# Substitutions in a minibinder against a GreA/GreB domain protein

The target was a transcription elongation factor GreA/GreB C-terminal domain-containing protein from Paracoccaceae.

Target sequence: MHCHPTAPQPKGEAALFDGHSSGSRPRAGGMPKVRPARALLSRHDYWQLNEHRRRCEELGGPRFARLARLIRAKLLDARVTEAGDLAADVVTGTSRATFVLDHQRPETCQLYHWYYPGDGSRPMPVGSFLGVTLIGLAVGQRRRFVDGNRATGEVQVLAVHPQGRTGANLFD

Starting binder sequence: MESAAESFMENVQKQAEKMLRAGASPKEVARFFRDEIRAFRKRPGFTESDREEIKERLFIFFGANWELLKELMKELD

A model of the two together, with the target as the first chain:
């Protein structure tokens, strides 16, 4: 089986690409904490998203250019953290997650970067408009997105599940 | 109601999955997709919407097989 290697991971880098809280002025007796609305990504997911962006830009055309712009926006907004520090309720590139699109029925999907799931799970490629929107969101968070047909919607994450018995890559 | 391109790609993907489970190589599967896409493109009424649907489905299905994906995308240029 021939599997394409994914983008290289940087060695030894604990990257916090935007580590500053701005706009809060300290006062005696305590400082209010503002919860970030930013996507929370592992270093691995950050680098995989950057490879998705690069591939979309290489393929070109209006739909892939839109997807590349969406990915770039996610990467610029993201807070990058170590995998062990990522809360269990945050969607990752390997998560099984339940979401609702607008007010439709909830759906459960398997996020993946490259290897199409062979186990019958509903696939949610990170390199898709909805996948890019979902990755890095925590349970309860909402986001607007524009799909490849320029339809708009709002997604909300309802649950992030313990990893199931996912398994085989279909191409193996 | 699914579009003709959606139904086409779902059927091709189902067959490709069967081929992979039976031991076909990724190259054999890509050749199958190529031949099916070529035939579909020759139908009267092939649209830009059909082209975009096929490209998106290829991108999703062949994610780990970048070089094969690029070759298939050339069929839709």
């Amino acid at each position: 089986m021939h599997c394409h290697p994914t983008a290289p991971q940087p060695k030894g880098e604990a990257a916090l690409f935007d580590g500053h809280s701005s706009g809060s002025r300290p006062r005696a007796g305590g400082m209010p904490k503002v919860r970030p609305a930013r996507a929370l990504l592992s270093r691995h997911d950050y680098w995989q998203l950057n490879e998705h962006r690069r591939r979309c830009e290489e393929l070109g055309g209006p739909r892939f250019a839109r997807l590349a712009r969406l990915i770039r926006a996610k990467l610029l907004d993201a807070r990058v953290t170590e995998a062990g520090d990522l809360a269990a309720d945050v969607v990752t590139g390997t998560s099984r997650a339940t979401f609702v699109l607008d007010h439709q029925r909830p759906e459960t999907c398997q996020l993946y970067h490259w290897y199409y799931p062979g186990d019958g799970s509903r696939p949610m490629p990170v390199g898709s408009f909805l996948g890019v929107t979902l990755i890095g969101l925590a349970v309860g968070q909402r986001r607007r997105f524009v799909d490849g047909n320029r339809a708009t919607g709002e997604v909300q994450v309802l649950a992030v599940h313990p990893q199931g018995r996912t398994g085989a890559n279909l191409f193996d | 109601m699914e579009s003709a391109a959606e139904s086409f790609m779902e059927n091709v993907q189902k067959q490709a999955e069967k081929m992979l489970r039976a031991g076909a190589s990724p190259k054999e599967v890509a050749r199958f997709f190529r031949d099916e896409i070529r035939a579909f493109r020759k139908r009267p009424g092939f649209t830009e919407s059909d082209r975009e649907e096929i490209k998106e489905r290829l991108f999703i299905f062949f994610g780990a097989n970048w070089e094969l994906l690029k070759e298939l995308m050339k069929e839709l240029d």

All structures and outcomes described here were predicted by computation rather than measured.

## The target's C-terminal tail and helical face

Round 1 put glycine in place of binder Phe61, a helix 3 residue that lay against target Tyr116, Leu170 and Phe171. The calculation strongly disfavored it. Gly61 held no steady contact, the binder shifted, and hydrogen bonds to target Tyr116 and Trp114 disappeared, suggesting that the ring had anchored the surrounding interface.

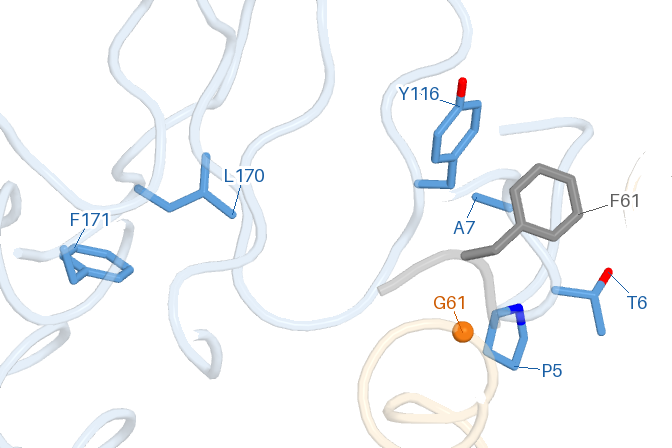
Glycine in place of binder Phe61, with the old side chain gray, the new residue orange, and target residues including Tyr116, Leu170 and Phe171 blue. Only one of the repeated predictions is pictured each time, with dashes for its possible hydrogen bonds; some don't hold up in repeat predictions, and the text doesn't count them.

Round 2 combined tryptophan in place of binder Glu17, which touched target Leu170 from helix 1, with lysine in place of Trp66, which met target Arg55, Glu58 and Leu59 from helix 4. By the model, this variant was far less likely to bind. It could not be placed reliably on the target, so no contacts explained the result.

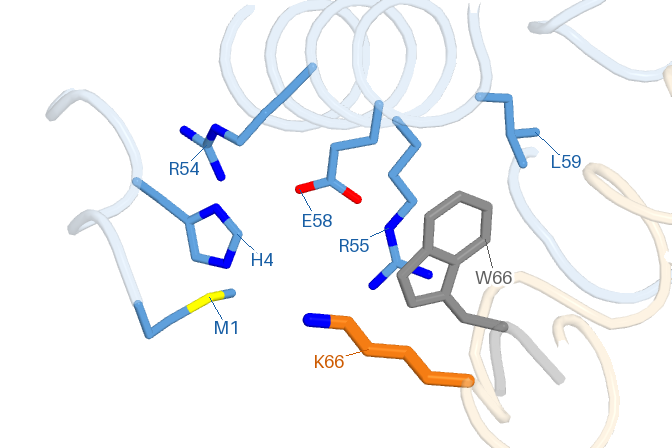
Lysine in place of binder Trp66, with target Arg55, Glu58 and Leu59.

Round 3 tested aspartate in place of binder Glu52, which grazed target Arg63 from helix 3. The calculation was essentially indifferent, and the substitution was not kept. Asp52 rested against that arginine and binder Asn65 reached target Phe171, but either acid seemed adequate here.

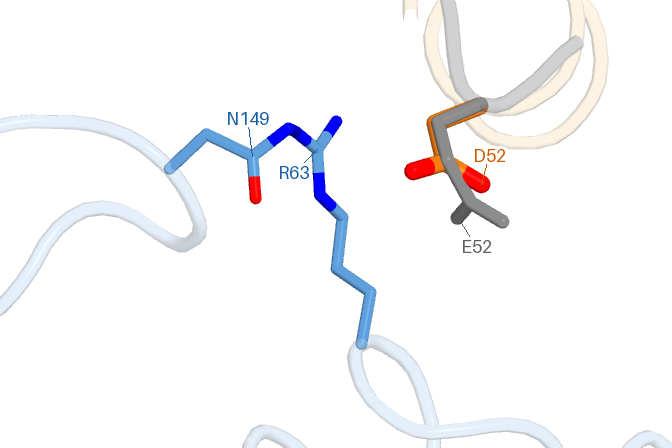
Aspartate in place of binder Glu52, with target Arg63 and Asn149.

Round 4 introduced asparagine in place of binder Glu17, beside target Leu170, and histidine in place of Ala64, a loop residue that touched target Trp114 and Tyr115 and shared a backbone hydrogen bond with Trp114. The pair was disfavored by the calculation. Asn17 made no lasting contact. His64 still touched both rings but lost the backbone bond, and binder Ile60 lost its bond to target Tyr112. Either a crowded loop or the missing helix 1 contact could have been responsible.

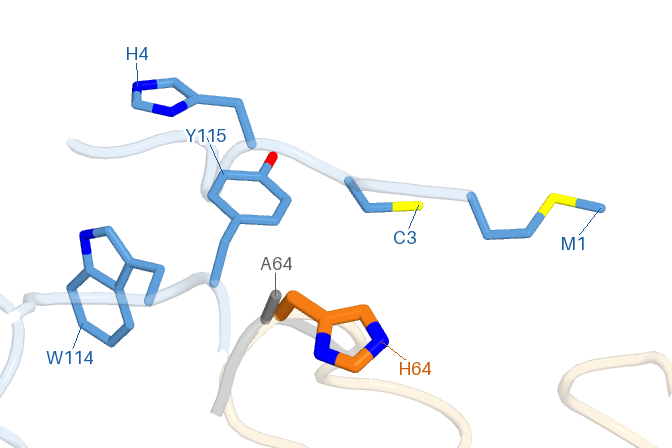
Histidine in place of binder Ala64, with target Trp114 and Tyr115.

Round 5 put isoleucine in place of binder Trp66, whose ring spanned target Arg55, Glu58 and Leu59. Binding became much less likely, by the model. Ile66 reached only Arg55, and binder Phe59 and Met73 parted from target Cys56 and Leu59, respectively. New contacts from binder Arg21 and Leu69 did not compensate. A short, branched side chain probably covered too little of this helix.

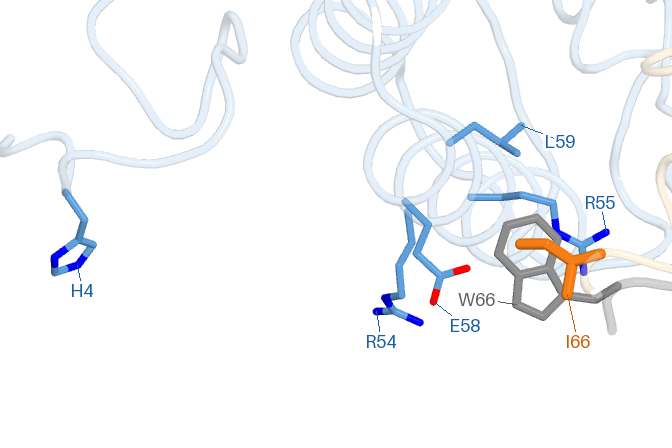
Isoleucine in place of binder Trp66, with target Arg55, Glu58 and Leu59.

## The target's Trp114–Tyr116 loop and Phe171

Round 6, still based on the starting sequence, used leucine in place of binder Gln13 in helix 1 and methionine in place of Pro26 in helix 2. The glutamine had hydrogen-bonded to target Tyr116, and the proline had touched target Phe171. The calculation disfavored the combination. Neither new residue engaged the target steadily, and binder Leu20 and Phe62 each lost a contact with its tail. Leucine's side chain cannot hydrogen-bond, although its effect could not be separated from that of the methionine.

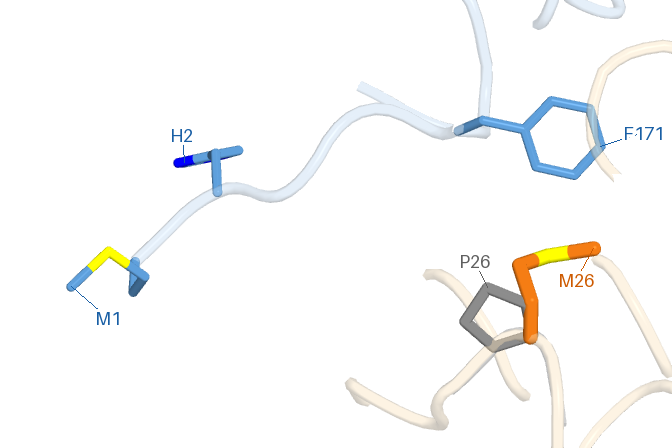
Methionine in place of binder Pro26, with target Met1, His2 and Phe171.

Round 7 tried alanine in place of binder Gly63, a loop residue whose backbone hydrogen-bonded to target Arg55. The variant was about as likely to bind, by the model, and was not carried forward. Ala63 kept the bond and touched target Trp114, while binder Arg21 bonded to the backbone of target Gly118. There was apparently room for a methyl group but little benefit from it.

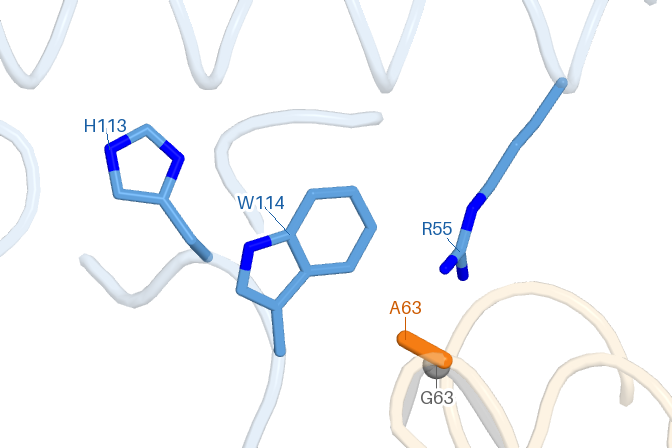
Alanine in place of binder Gly63, with target Arg55, His113 and Trp114.

Round 8 examined methionine in place of binder Phe61, the ring amid target Tyr116, Leu170 and Phe171. The model rated it less likely to bind. Met61 no longer reached Leu170, and binder Leu20 and Pro26 lost touch with target Phe171. A flexible hydrophobic chain seemed to fill this space better than glycine, though less fully than phenylalanine.

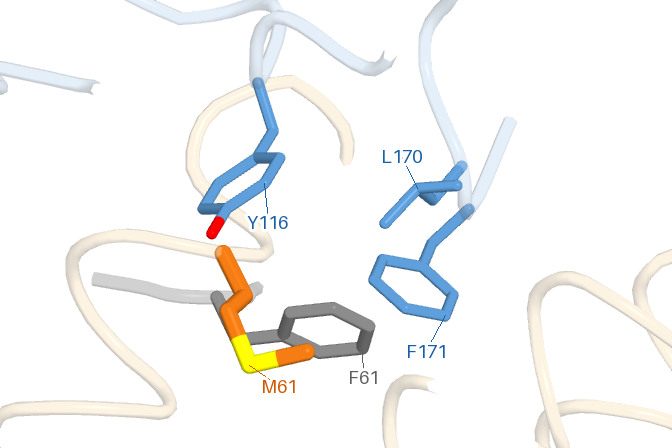
Methionine in place of binder Phe61, with target Tyr116, Leu170 and Phe171.

## The target's Arg55–Phe64 stretch

Round 9 paired aspartate in place of binder Glu52, at the edge of target Arg63, with tyrosine in place of Trp66, which covered target Arg55, Glu58 and Leu59. This was heavily disfavored by the calculation. Asp52 made a backbone hydrogen bond with target Arg63, and Tyr66 bonded to target His52 but lost Glu58. The binder shifted, and its Ala64 gave up the backbone bond to target Trp114. Because Asp52 alone had been neutral, the smaller ring was the likelier cause.

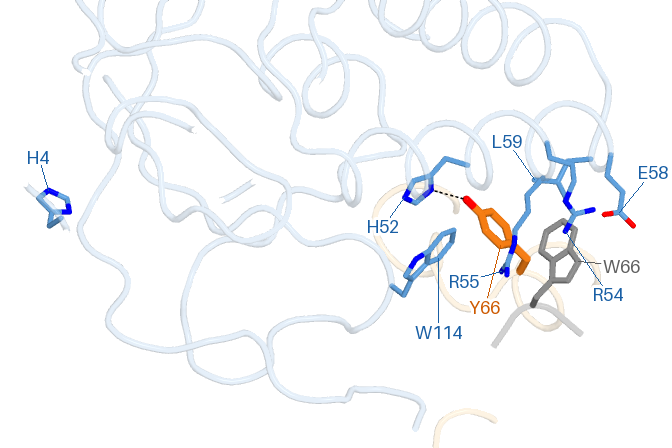
Tyrosine in place of binder Trp66, with target His52, Arg55, Glu58 and Leu59.

Round 10 put aspartate in place of binder Glu53, a helix 3 residue that only brushed target Arg63. The calculation favored it, and the variant became the working design. Asp53 formed a salt bridge with that arginine, presumably because the shorter side chain held its negative charge in a more suitable position.

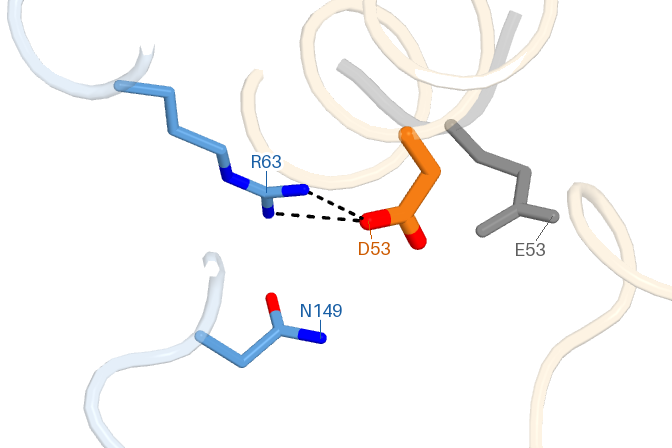
Aspartate in place of binder Glu53, with target Arg63 and Asn149.

Round 11 combined glutamate in place of binder Asp53, the partner of target Arg63, with leucine in place of Met73, which touched target Leu59 and Phe64 from helix 4. By the model, the result was far less likely to bind than the working design. The salt bridge vanished, Leu73 reached only Leu59, and binder Glu52 and Phe61 each lost a contact. The reversion probably explained part of the decline, and leucine's shorter reach may have added to it.

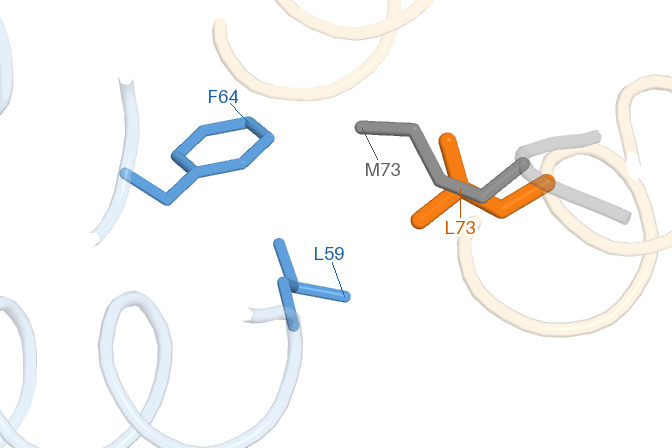
Leucine in place of binder Met73, with target Leu59 and Phe64.

## The target surface around Tyr116

Round 12 introduced proline in place of binder Phe61, which contacted target Tyr116, Leu170 and Phe171, and phenylalanine in place of Asn65, a loop residue then touching target Phe171. The calculation strongly disfavored the pair. Neither replacement kept a stable contact, and the binder moved. Losing the ring at position 61 was a plausible cause, as in round 1, and proline may also have distorted helix 3, but neither substitution was tested alone.

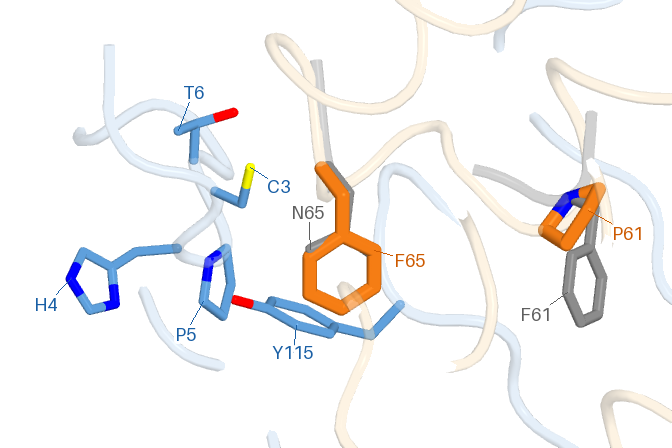
Proline in place of binder Phe61 and phenylalanine in place of Asn65, with the old binder overlaid on the new pose and target His4, Pro5 and Tyr115 drawn.

Round 13 used aspartate in place of binder Glu17, which in the working design hydrogen-bonded to target Tyr116 and touched Leu170, and leucine in place of binder Asp53, which paired with target Arg63. The model judged binding much less likely. Both positions disengaged, and binder Gln13 lost its bond to target Tyr116. Aspartate was perhaps too short at position 17, while uncharged leucine could not sustain a salt bridge.

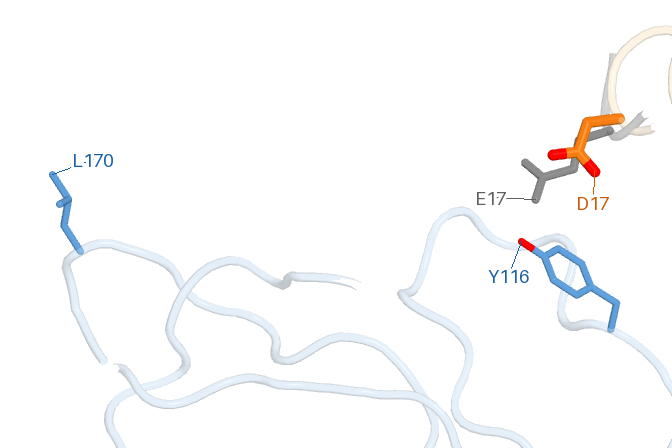
Aspartate in place of binder Glu17, with target Tyr116 and Leu170.

Round 14 tested only tryptophan in place of binder Glu17, the neighbor of target Tyr116 and Leu170. It was disfavored by the calculation. Trp17 lay against both residues but lacked the hydrogen bond, suggesting that bulk was a poor exchange for a long polar side chain. The steeper decline in round 2 hinted that Lys66 had carried its own cost.

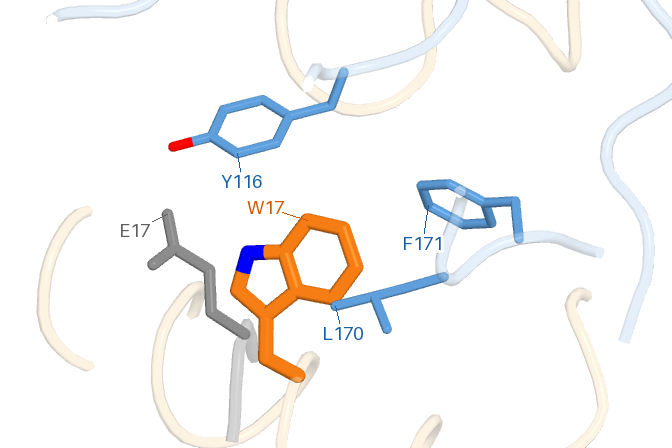
Tryptophan in place of binder Glu17, with target Tyr116, Leu170 and Phe171.

Round 15 put histidine in place of binder Ile60 and glycine in place of Ala64. Ile60, in helix 3, had touched target Pro125 and bonded through its backbone to target Tyr112; Ala64 had met target Trp114 and Tyr115. The variant was more likely to bind, by the model, and both substitutions were kept. His60 preserved the old contacts, touched target Ser128 and hydrogen-bonded to the backbone of target Gly127. Gly64 retained only the backbone bond to target Trp114. A polar ring plausibly suited the exposed backbone near Gly127, although the gain could be assigned only to the pair.

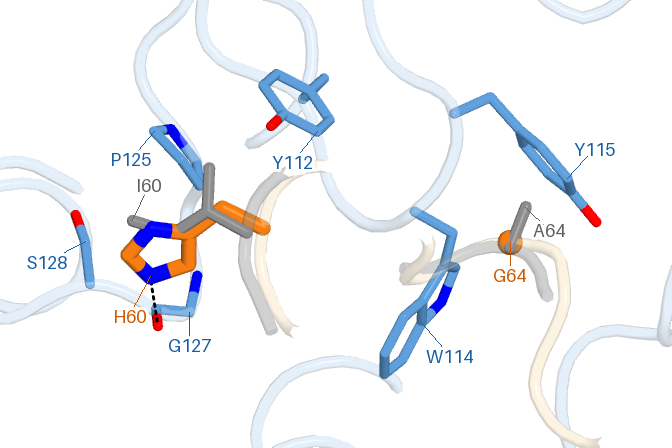
Histidine in place of binder Ile60 and glycine in place of Ala64, with target Tyr112, Trp114, Pro125, Gly127 and Ser128.

## The whole interface

The best design carried Asp53, His60 and Gly64 and was, by the model, far more likely to bind than the starting binder.

Final binder sequence: MESAAESFMENVQKQAEKMLRAGASPKEVARFFRDEIRAFRKRPGFTESDREDIKERLFHFFGGNWELLKELMKELD

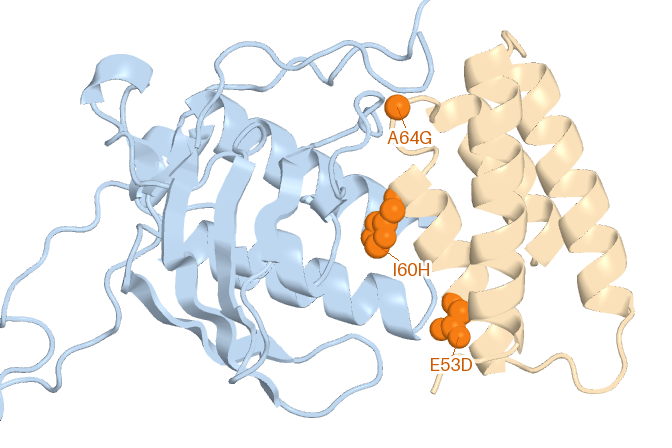
The final complex, with the target pale blue, the binder pale orange, and side chains that differ from the start as orange spheres.

The predictions favored two aromatic anchors on the binder: Phe61 against target Tyr116, Leu170 and Phe171, and Trp66 across target Arg55, Glu58 and Leu59. Nonpolar binder residues surrounded them, with Leu20, Pro26 and Phe62 on the target's tail and Phe59 and Met73 on its helical face.

Among polar contacts, they favored acids at binder positions 52, 53 and 56 facing target Arg63, particularly aspartate at 53, and retention of binder Gln13 and Glu17 near target Tyr116. Binder His60 was favored together with Gly64, and small residues at 63 and 64 preserved the loop's backbone hydrogen bonds.

The changes to avoid, by the model, were shrinking either anchor, shortening or enlarging Glu17, and combinations that broke the Asp53 salt bridge or the backbone bond to target Trp114.